The binder covers a mixed surface on its target, an HTH hxlR-type domain-containing protein from Bacteroidota. The patch runs from helices bearing charged and aromatic side chains, across neighboring strands, to a proline-rich loop.

Target sequence: MLNKGGCPKTMLSIRDALEALEGRWKLLILFSLSDGPKRFGQLAKAILGITDKTLSAELKRLETNKLIERTVHATFPPTVVYNITEHGRSLEGVLEGLHYWGLAHRQIVIGKGKFHEGEQ

Starting minibinder, 72 residues: NLARAGDPRFKRRVLRRLMRLARARGLGPEAERLRDPLEASPIAVWEDILERKHPALAELFVEAYRETLAEQ

A model of the two together, with the target as the first chain:
């Protein structure tokens, strides 16, 4: 893919992916949901540093892009459970690639066990 | 109950009642700090937010929800 550098169609498809996945939280949310459905509070605990306001906004964007779905349960009061969709699961290869690349990147730039924190 | 989860008028009424109950219990400032994340969120996630931040407010939310539903 990158060997085709300068190709406008390749850049447009990458831009489309980034617009759907932009920010540091969306892929982490999808990763957290990869092993099963979770309630909002479970996601908030699983993703270190995310605020409730940010988590709500990210979940809305992921739902809009059909990467997750939510199910409202008839409890009192009602509760919601989030789950990854088939479309969201199609990103598994992307997430795996980011994982291995991130490990190598950390070794090169910041060393064992530490990584750069982006601005939130 | 599903329709209520998506109804912004019902959500606003529950929030108003929650704030009133919280002020009556001396939790007004705590509840106000949570207004933004609550307003940005579906009502169906509010208990999860409140239980983690201030469990006493979660109890008041259940009360506010019940009372607002009963007015209907």
């Amino acid at each position: 893919m990158l060997n085709k550098g300068g190709c406008p169609k390749t850049m447009l498809s990458i831009r489309d992916a980034l617009e759907a996945l932009e920010g540091r939280w969306k892929l982490l949310i999808l990763f957290s949901l990869s092993d099963g459905p979770k309630r909002f509070g479970q996601l908030a605990k699983a993703i270190l540093g995310i605020t409730d306001k940010t988590l709500s906004a990210e979940l809305k964007r992921l739902e809009t892009n059909k990467l997750i779905e939510r199910t409202v349960h008839a409890t009192f009061p009602p509760t919601v459970v989030y789950n990854i969709t088939e479309h969201g699961r199609s990103l598994e290869g992307v997430l795996e690639g980011l994982h291995y690349w991130g490990l190598a990147h950390r070794q090169i730039v910041i060393g064992k066990g530490k990584f750069h924190e982006g601005e939130q | 109950n599903l329709a209520r989860a998506g109804d912004p008028r019902f959500k606003r009424r529950v929030l108003r009642r929650l704030m009133r109950l919280a002020r009556a219990r001396g939790l007004g400032p705590e509840a106000e700090r949570l207004r933004d994340p609550l307003e940005a969120s579906p009502i169906a996630v509010w208990e999860d937010i409140l239980e983690r931040k201030h469990p006493a407010l979660a109890e008041l939310f259940v009360e506010a929800y019940r009372e607002t539903l009963a007015e209907q």

The binder's fourth helix lies against target Phe40, Gly41 and Val80, while its fifth covers target Phe76, Pro77 and Pro78. All structures and binding changes here are computed, not measured. Each mutant is compared with the baseline, the best design so far.

## Asp48 and Lys53

What happens on changing binder Asp48 to Met and Lys53 to Arg? Predicted binding is greatly reduced. Asp48, in the fourth helix, forms a salt bridge with target Arg39 and hydrogen-bonds to the backbone of Phe40 and Gly41, whereas binder Lys53 only grazes target Asp52. The mutant cannot be placed reliably. Methionine's lack of a carboxylate is the likelier cause, though the paired mutations cannot be separated.

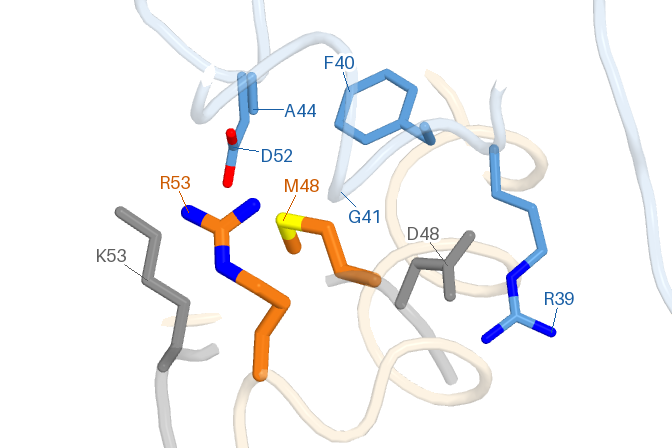
Binder Asp48 to Met and Lys53 to Arg near target Arg39, Phe40, Gly41 and Asp52, with old side chains gray, new ones orange and target residues blue. Here and below, any dashes link polar atoms that lie close in one sampled model; the text counts only contacts that most of the models share.

## Ala56

How does binder Ala56 to Glu, in the fifth helix, fare? It comes out far behind in the prediction, with no dependable binding arrangement. Ala56 has no lasting contact with the target, so the contacts do not explain this loss.

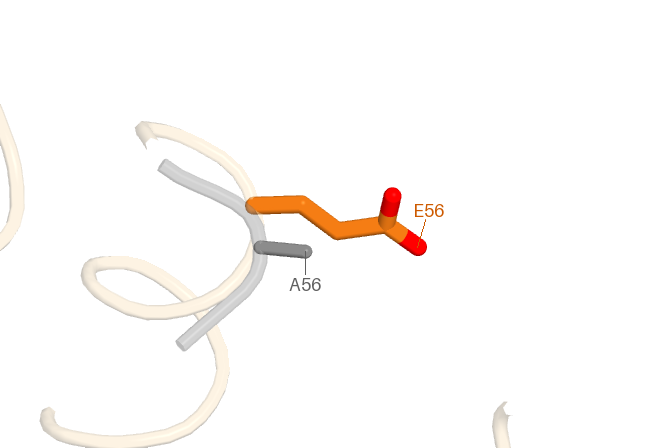
Binder Ala56 to Glu, with no target residue near enough to draw.

## Ala5 and Ala44

What if two binder alanines grow, Ala5 to Tyr and Ala44 to Lys? The calculation strongly disfavors the pair. Ala5, in the first helix, makes no consistent contact, while Ala44, in the fourth, rests against target Thr79 and Val80. The mutant's placement is uncertain. Lysine may sit poorly by this partly nonpolar strand and target Arg70, but either mutation could be responsible.

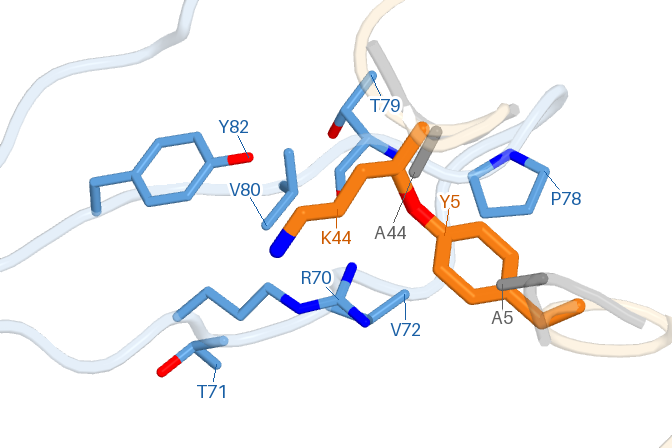
Binder Ala44 to Lys and Ala5 to Tyr, overlaid on the baseline pose, with target Arg70, Val72, Thr79 and Val80.

## Arg52 and Val62

What comes of pairing binder Arg52 to Ala with Val62 to Arg? This mutant is a much poorer predicted binder, with no settled position. Arg52, in the fourth helix, lies against target Gly41 and Lys45 and forms a salt bridge with target Asp52. Val62, in the fifth, meets target Pro77. Losing an ion pair and putting charge into a nonpolar contact could each contribute.

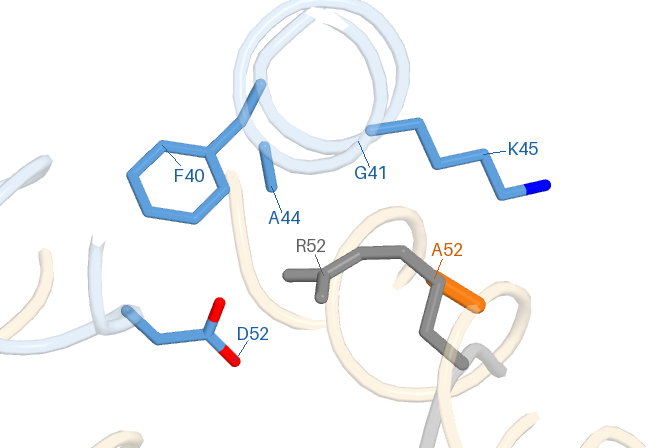
Binder Arg52 to Ala beside target Gly41, Lys45 and Asp52.

## Asp36 and Asp48

How do binder Asp36 to Tyr and Asp48 to Trp perform together? Predicted binding is sharply reduced, and no clear docking emerges. Asp36, in the third helix, only brushes target Lys53. Suspicion falls more on position 48, where bulky tryptophan cannot supply the salt bridge to target Arg39, although neither mutation is isolated.

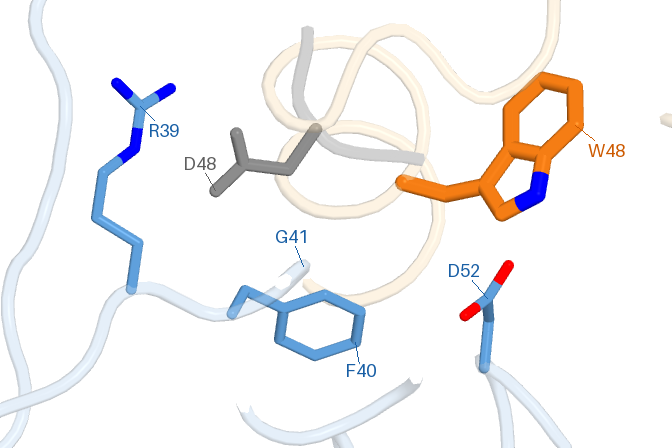
Binder Asp48 to Trp, overlaid on the baseline pose, with target Arg39, Phe40, Gly41 and Asp52.

## Pro37

What does binder Pro37 to Gln do in the third helix? It falls far behind in the prediction. The proline makes only glancing contact with target Asp52 and Lys53, yet the mutant has no trustworthy placement. Proline's rigid ring may help shape this stretch of the binder.

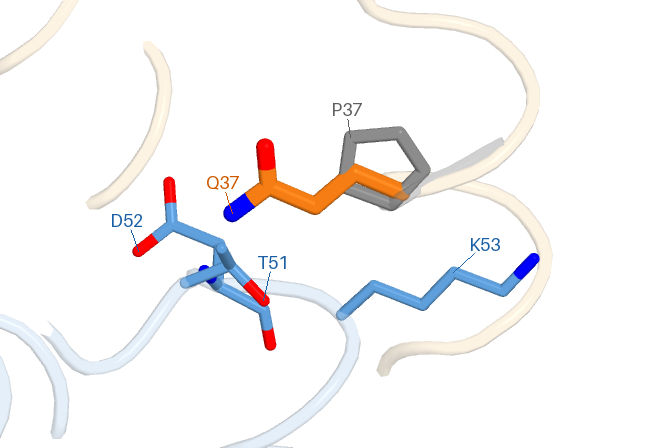
Binder Pro37 to Gln, overlaid on the baseline pose, near target Thr51, Asp52 and Lys53.

## Lys53

And what of introducing a proline, with binder Lys53 to Pro? The calculation heavily disfavors it and leaves its position unresolved. The lysine scarcely reaches target Asp52, so little direct contact is at stake. Proline lacks a backbone amide hydrogen and may distort the fourth helix right beside binder Arg52.

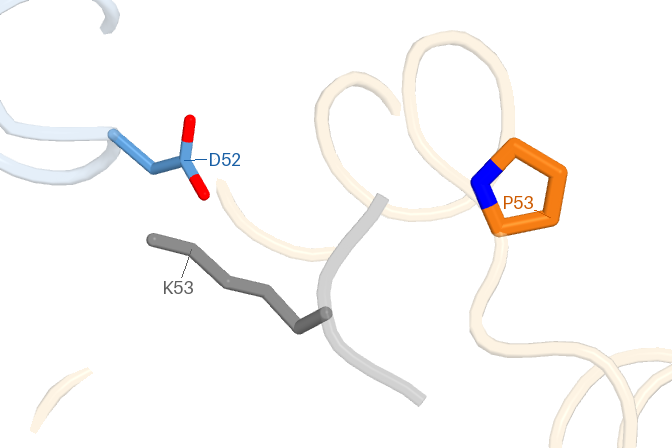
Binder Lys53 to Pro, overlaid on the baseline pose, near target Asp52.

## Leu2 and Ser41

Where do Leu2 to Ser and Ser41 to Asp leave the binder? Predicted binding is reduced, though less steeply than in the preceding mutants. Leu2, in the first helix, skims target Val72, and Ser41, in a loop, hydrogen-bonds to target Ser56. The new contacts cannot be assigned with confidence. Aspartate cannot donate a hydrogen bond as serine's hydroxyl can, which may matter, but so may losing the leucine.

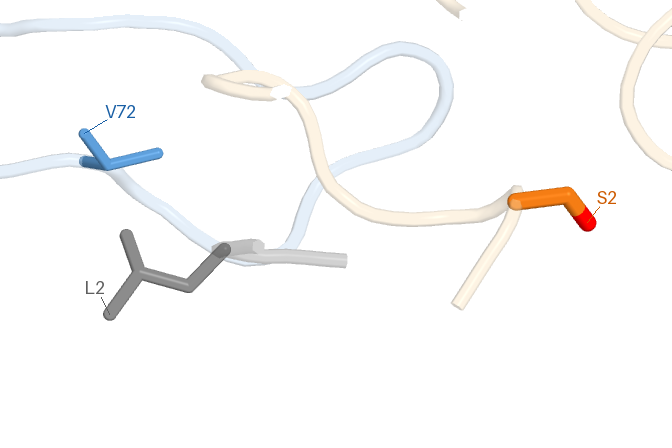
Binder Leu2 to Ser, overlaid on the baseline pose, near target Val72.

## Tyr65

What is the effect of binder Tyr65 to Leu? The result is a far poorer predicted binder, without a well-defined complex. From the fifth helix, tyrosine lies against target Phe76, Pro77 and Pro78. Aromatic faces pair well with proline rings, and leucine, although hydrophobic, probably cannot reproduce that broad, flat contact.

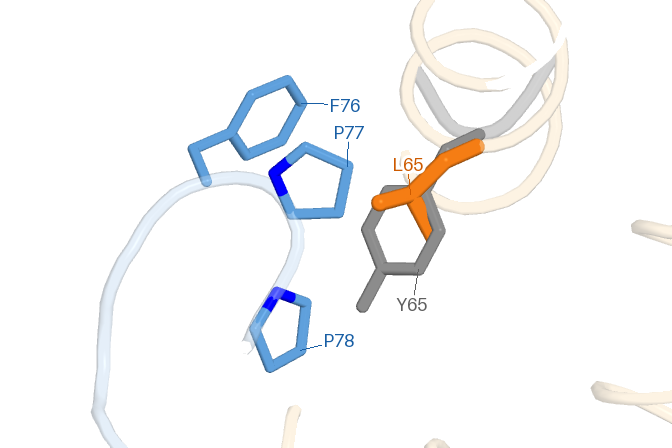
Binder Tyr65 to Leu, overlaid on the baseline pose, with target Phe76, Pro77 and Pro78.

## Asp48 alone

How does binder Asp48 to Val do by itself? It comes out far behind in the prediction and finds no reliable seat on the target. Valine can neither pair with target Arg39 nor accept side-chain hydrogen bonds from the backbone of Phe40 and Gly41. This single mutation supports the inference that the methionine and tryptophan mutants also suffer from losing the carboxylate.

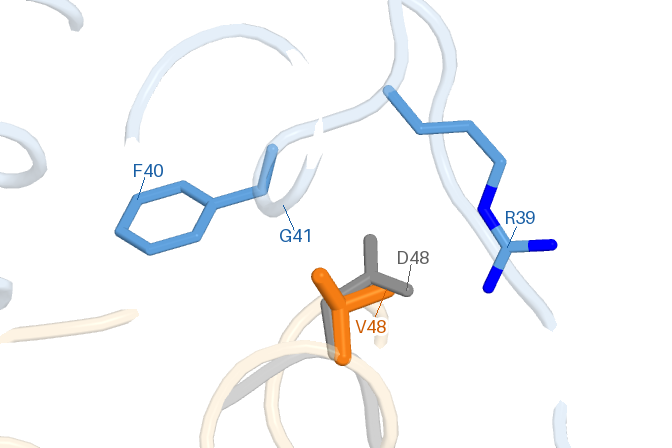
Binder Asp48 to Val, overlaid on the baseline pose, with target Arg39, Phe40 and Gly41.

## Asn1

What about Asn1 to Pro, at the tip of the binder chain? Predicted binding is greatly reduced, and the docking becomes uncertain. Asn1 has only a faint contact with target Pro78, too little to explain the result. The starting design remains the baseline.

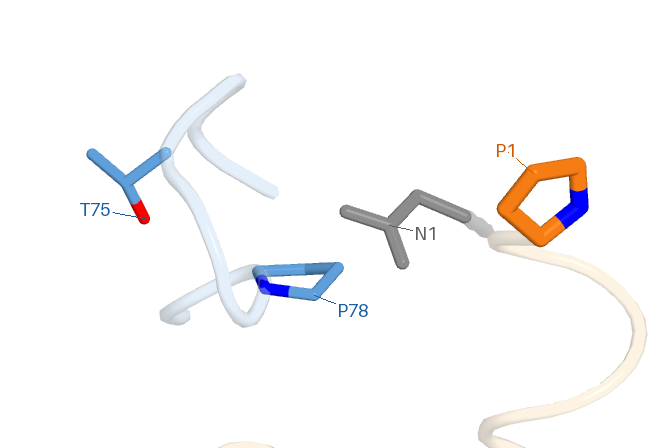
Binder Asn1 to Pro near target Thr75 and Pro78.

## Pro42

What follows from binder Pro42 to Glu, in the loop before the fourth helix? Predicted binding is greatly improved. Proline hardly reaches target Arg70, whereas glutamate forms a salt bridge with it and a hydrogen bond to target Tyr82. Giving that arginine a charged partner plausibly accounts for the gain.

Nearby, the hydrogen bond to target Ser56 passes from binder Ser41 to the backbone of binder Ala40, and binder Arg52 gains contact with target Ala44. This mutant becomes the baseline.

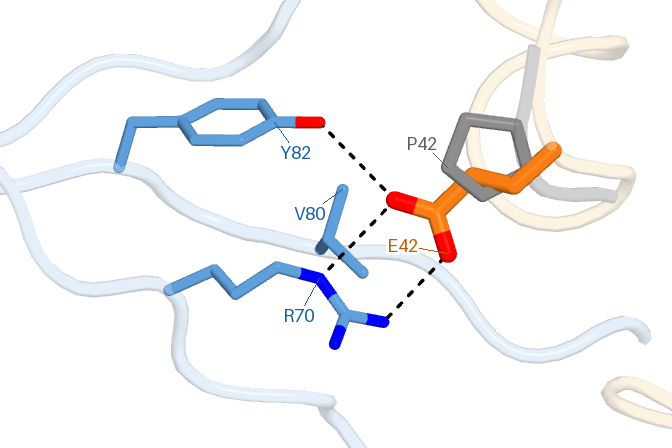
Binder Pro42 to Glu with target Arg70, Val80 and Tyr82.

## Asn1 with Glu42 present

How does binder Asn1 to Pro fare on this new baseline? The calculation again strongly disfavors it and yields no convincing complex. Here Asn1 lies against target Phe76 and Pro78. Proline could disturb that fit, but the similar loss when Asn1 makes almost no contact suggests a cause the contacts do not reveal.

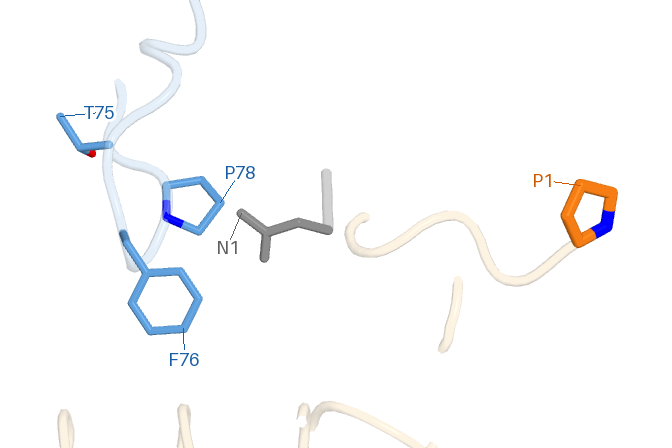
Binder Asn1 to Pro, overlaid on the baseline pose, with target Thr75, Phe76 and Pro78.

## A shorter side chain at 42

Does binder Glu42 to Asp make a difference? Predicted binding is essentially unchanged. The shorter acid keeps the salt bridge with target Arg70 but gives up the hydrogen bond to target Tyr82, suggesting that charge pairing matters more than that bond. The baseline keeps Glu42.

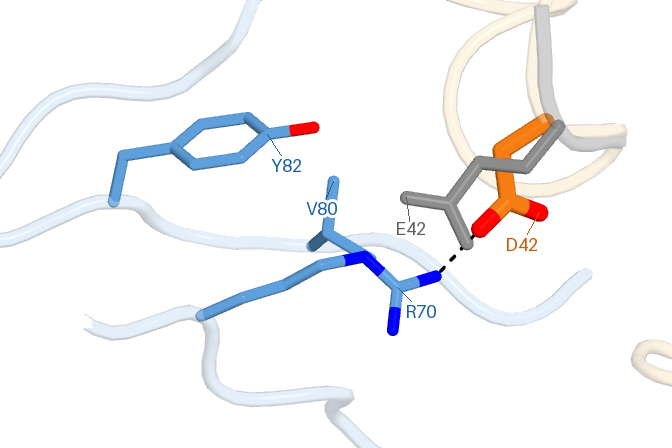
Binder Glu42 to Asp with target Arg70, Val80 and Tyr82.

## A neutral side chain at 42

What does binder Glu42 to Met produce? It gives a much poorer predicted binder whose placement is in doubt. Methionine has comparable reach but no charge to offer target Arg70. Both acids outperform proline and methionine here, which points to negative charge as the useful feature. Glu42 stays.

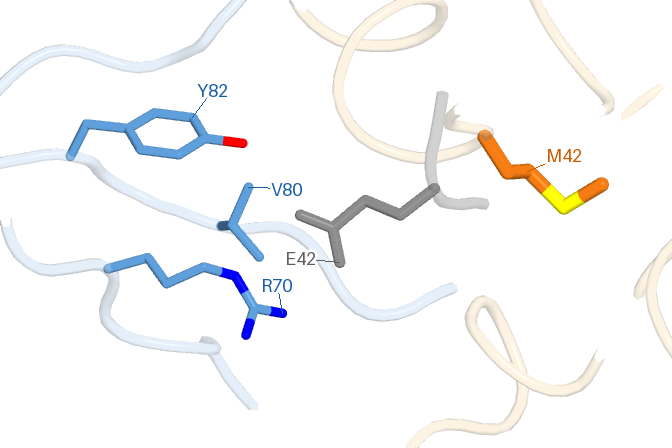
Binder Glu42 to Met, overlaid on the baseline pose, with target Arg70, Val80 and Tyr82.

## Ala44 and Glu47

What happens with binder Ala44 to Tyr and Glu47 to Gln, both in the fourth helix? The pair comes out ahead in the prediction. Tyrosine keeps alanine's contacts with target Thr79 and Val80 and extends to Val72 and Pro78. Gln47, like the glutamate before it, only brushes target Pro77 and Thr79. Binder Val45 also gains contact with target Tyr82, and binder Val62 with target Phe76.

The ring's wider coverage of nonpolar surface is the likelier explanation, but neither mutation is tested alone. Both are carried forward.

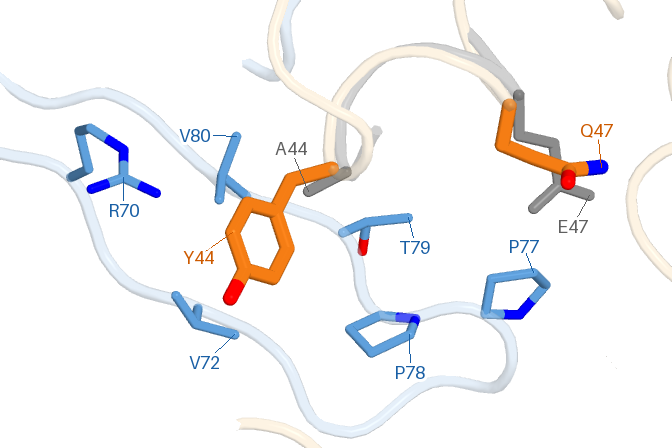
Binder Ala44 to Tyr and Glu47 to Gln with target Val72, Pro77, Pro78, Thr79 and Val80.

## What the target asks of a binder

The best design combines Pro42 to Glu, Ala44 to Tyr and Glu47 to Gln. It is a far better predicted binder than the start, and its interface is modelled with confidence.

Final sequence: NLARAGDPRFKRRVLRRLMRLARARGLGPEAERLRDPLEASEIYVWQDILERKHPALAELFVEAYRETLAEQ

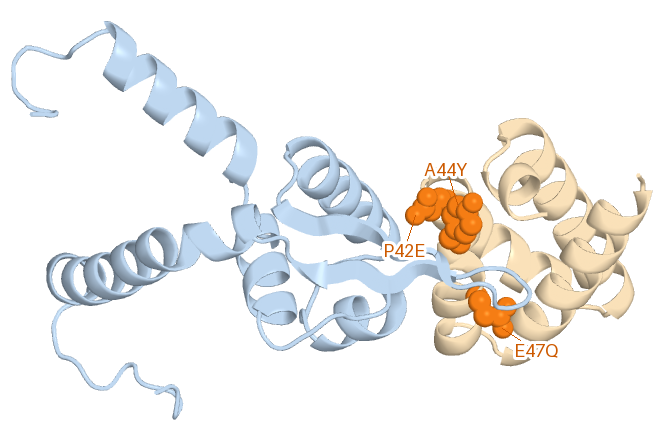
The whole final complex, with the target pale blue, the binder pale orange and side chains that differ from the start as orange spheres.

The predictions favor matched charges: an acid at binder position 42 for target Arg70, and aspartate at 48 for target Arg39 and the adjacent backbone. They also support keeping binder Arg52 opposite target Asp52, though that evidence comes from a double mutant.

Around these charges, they favor nonpolar and aromatic packing. Binder Val45 and Ile49 cover target Phe40, and binder Tyr44, favored together with Gln47, spreads over the strands. Binder Tyr65 lies on the target's Phe76 to Pro78 loop, joined by binder Phe61, Val62, Arg66 and Leu69.

The calculation argues against nonpolar side chains at binder positions 42 and 48, leucine at 65, proline at 53 and, less certainly, lysine at 44 or arginine at 62. It also disfavors proline at 1, glutamine at 37 and glutamate at 56, so a position with little target contact is not necessarily free to change.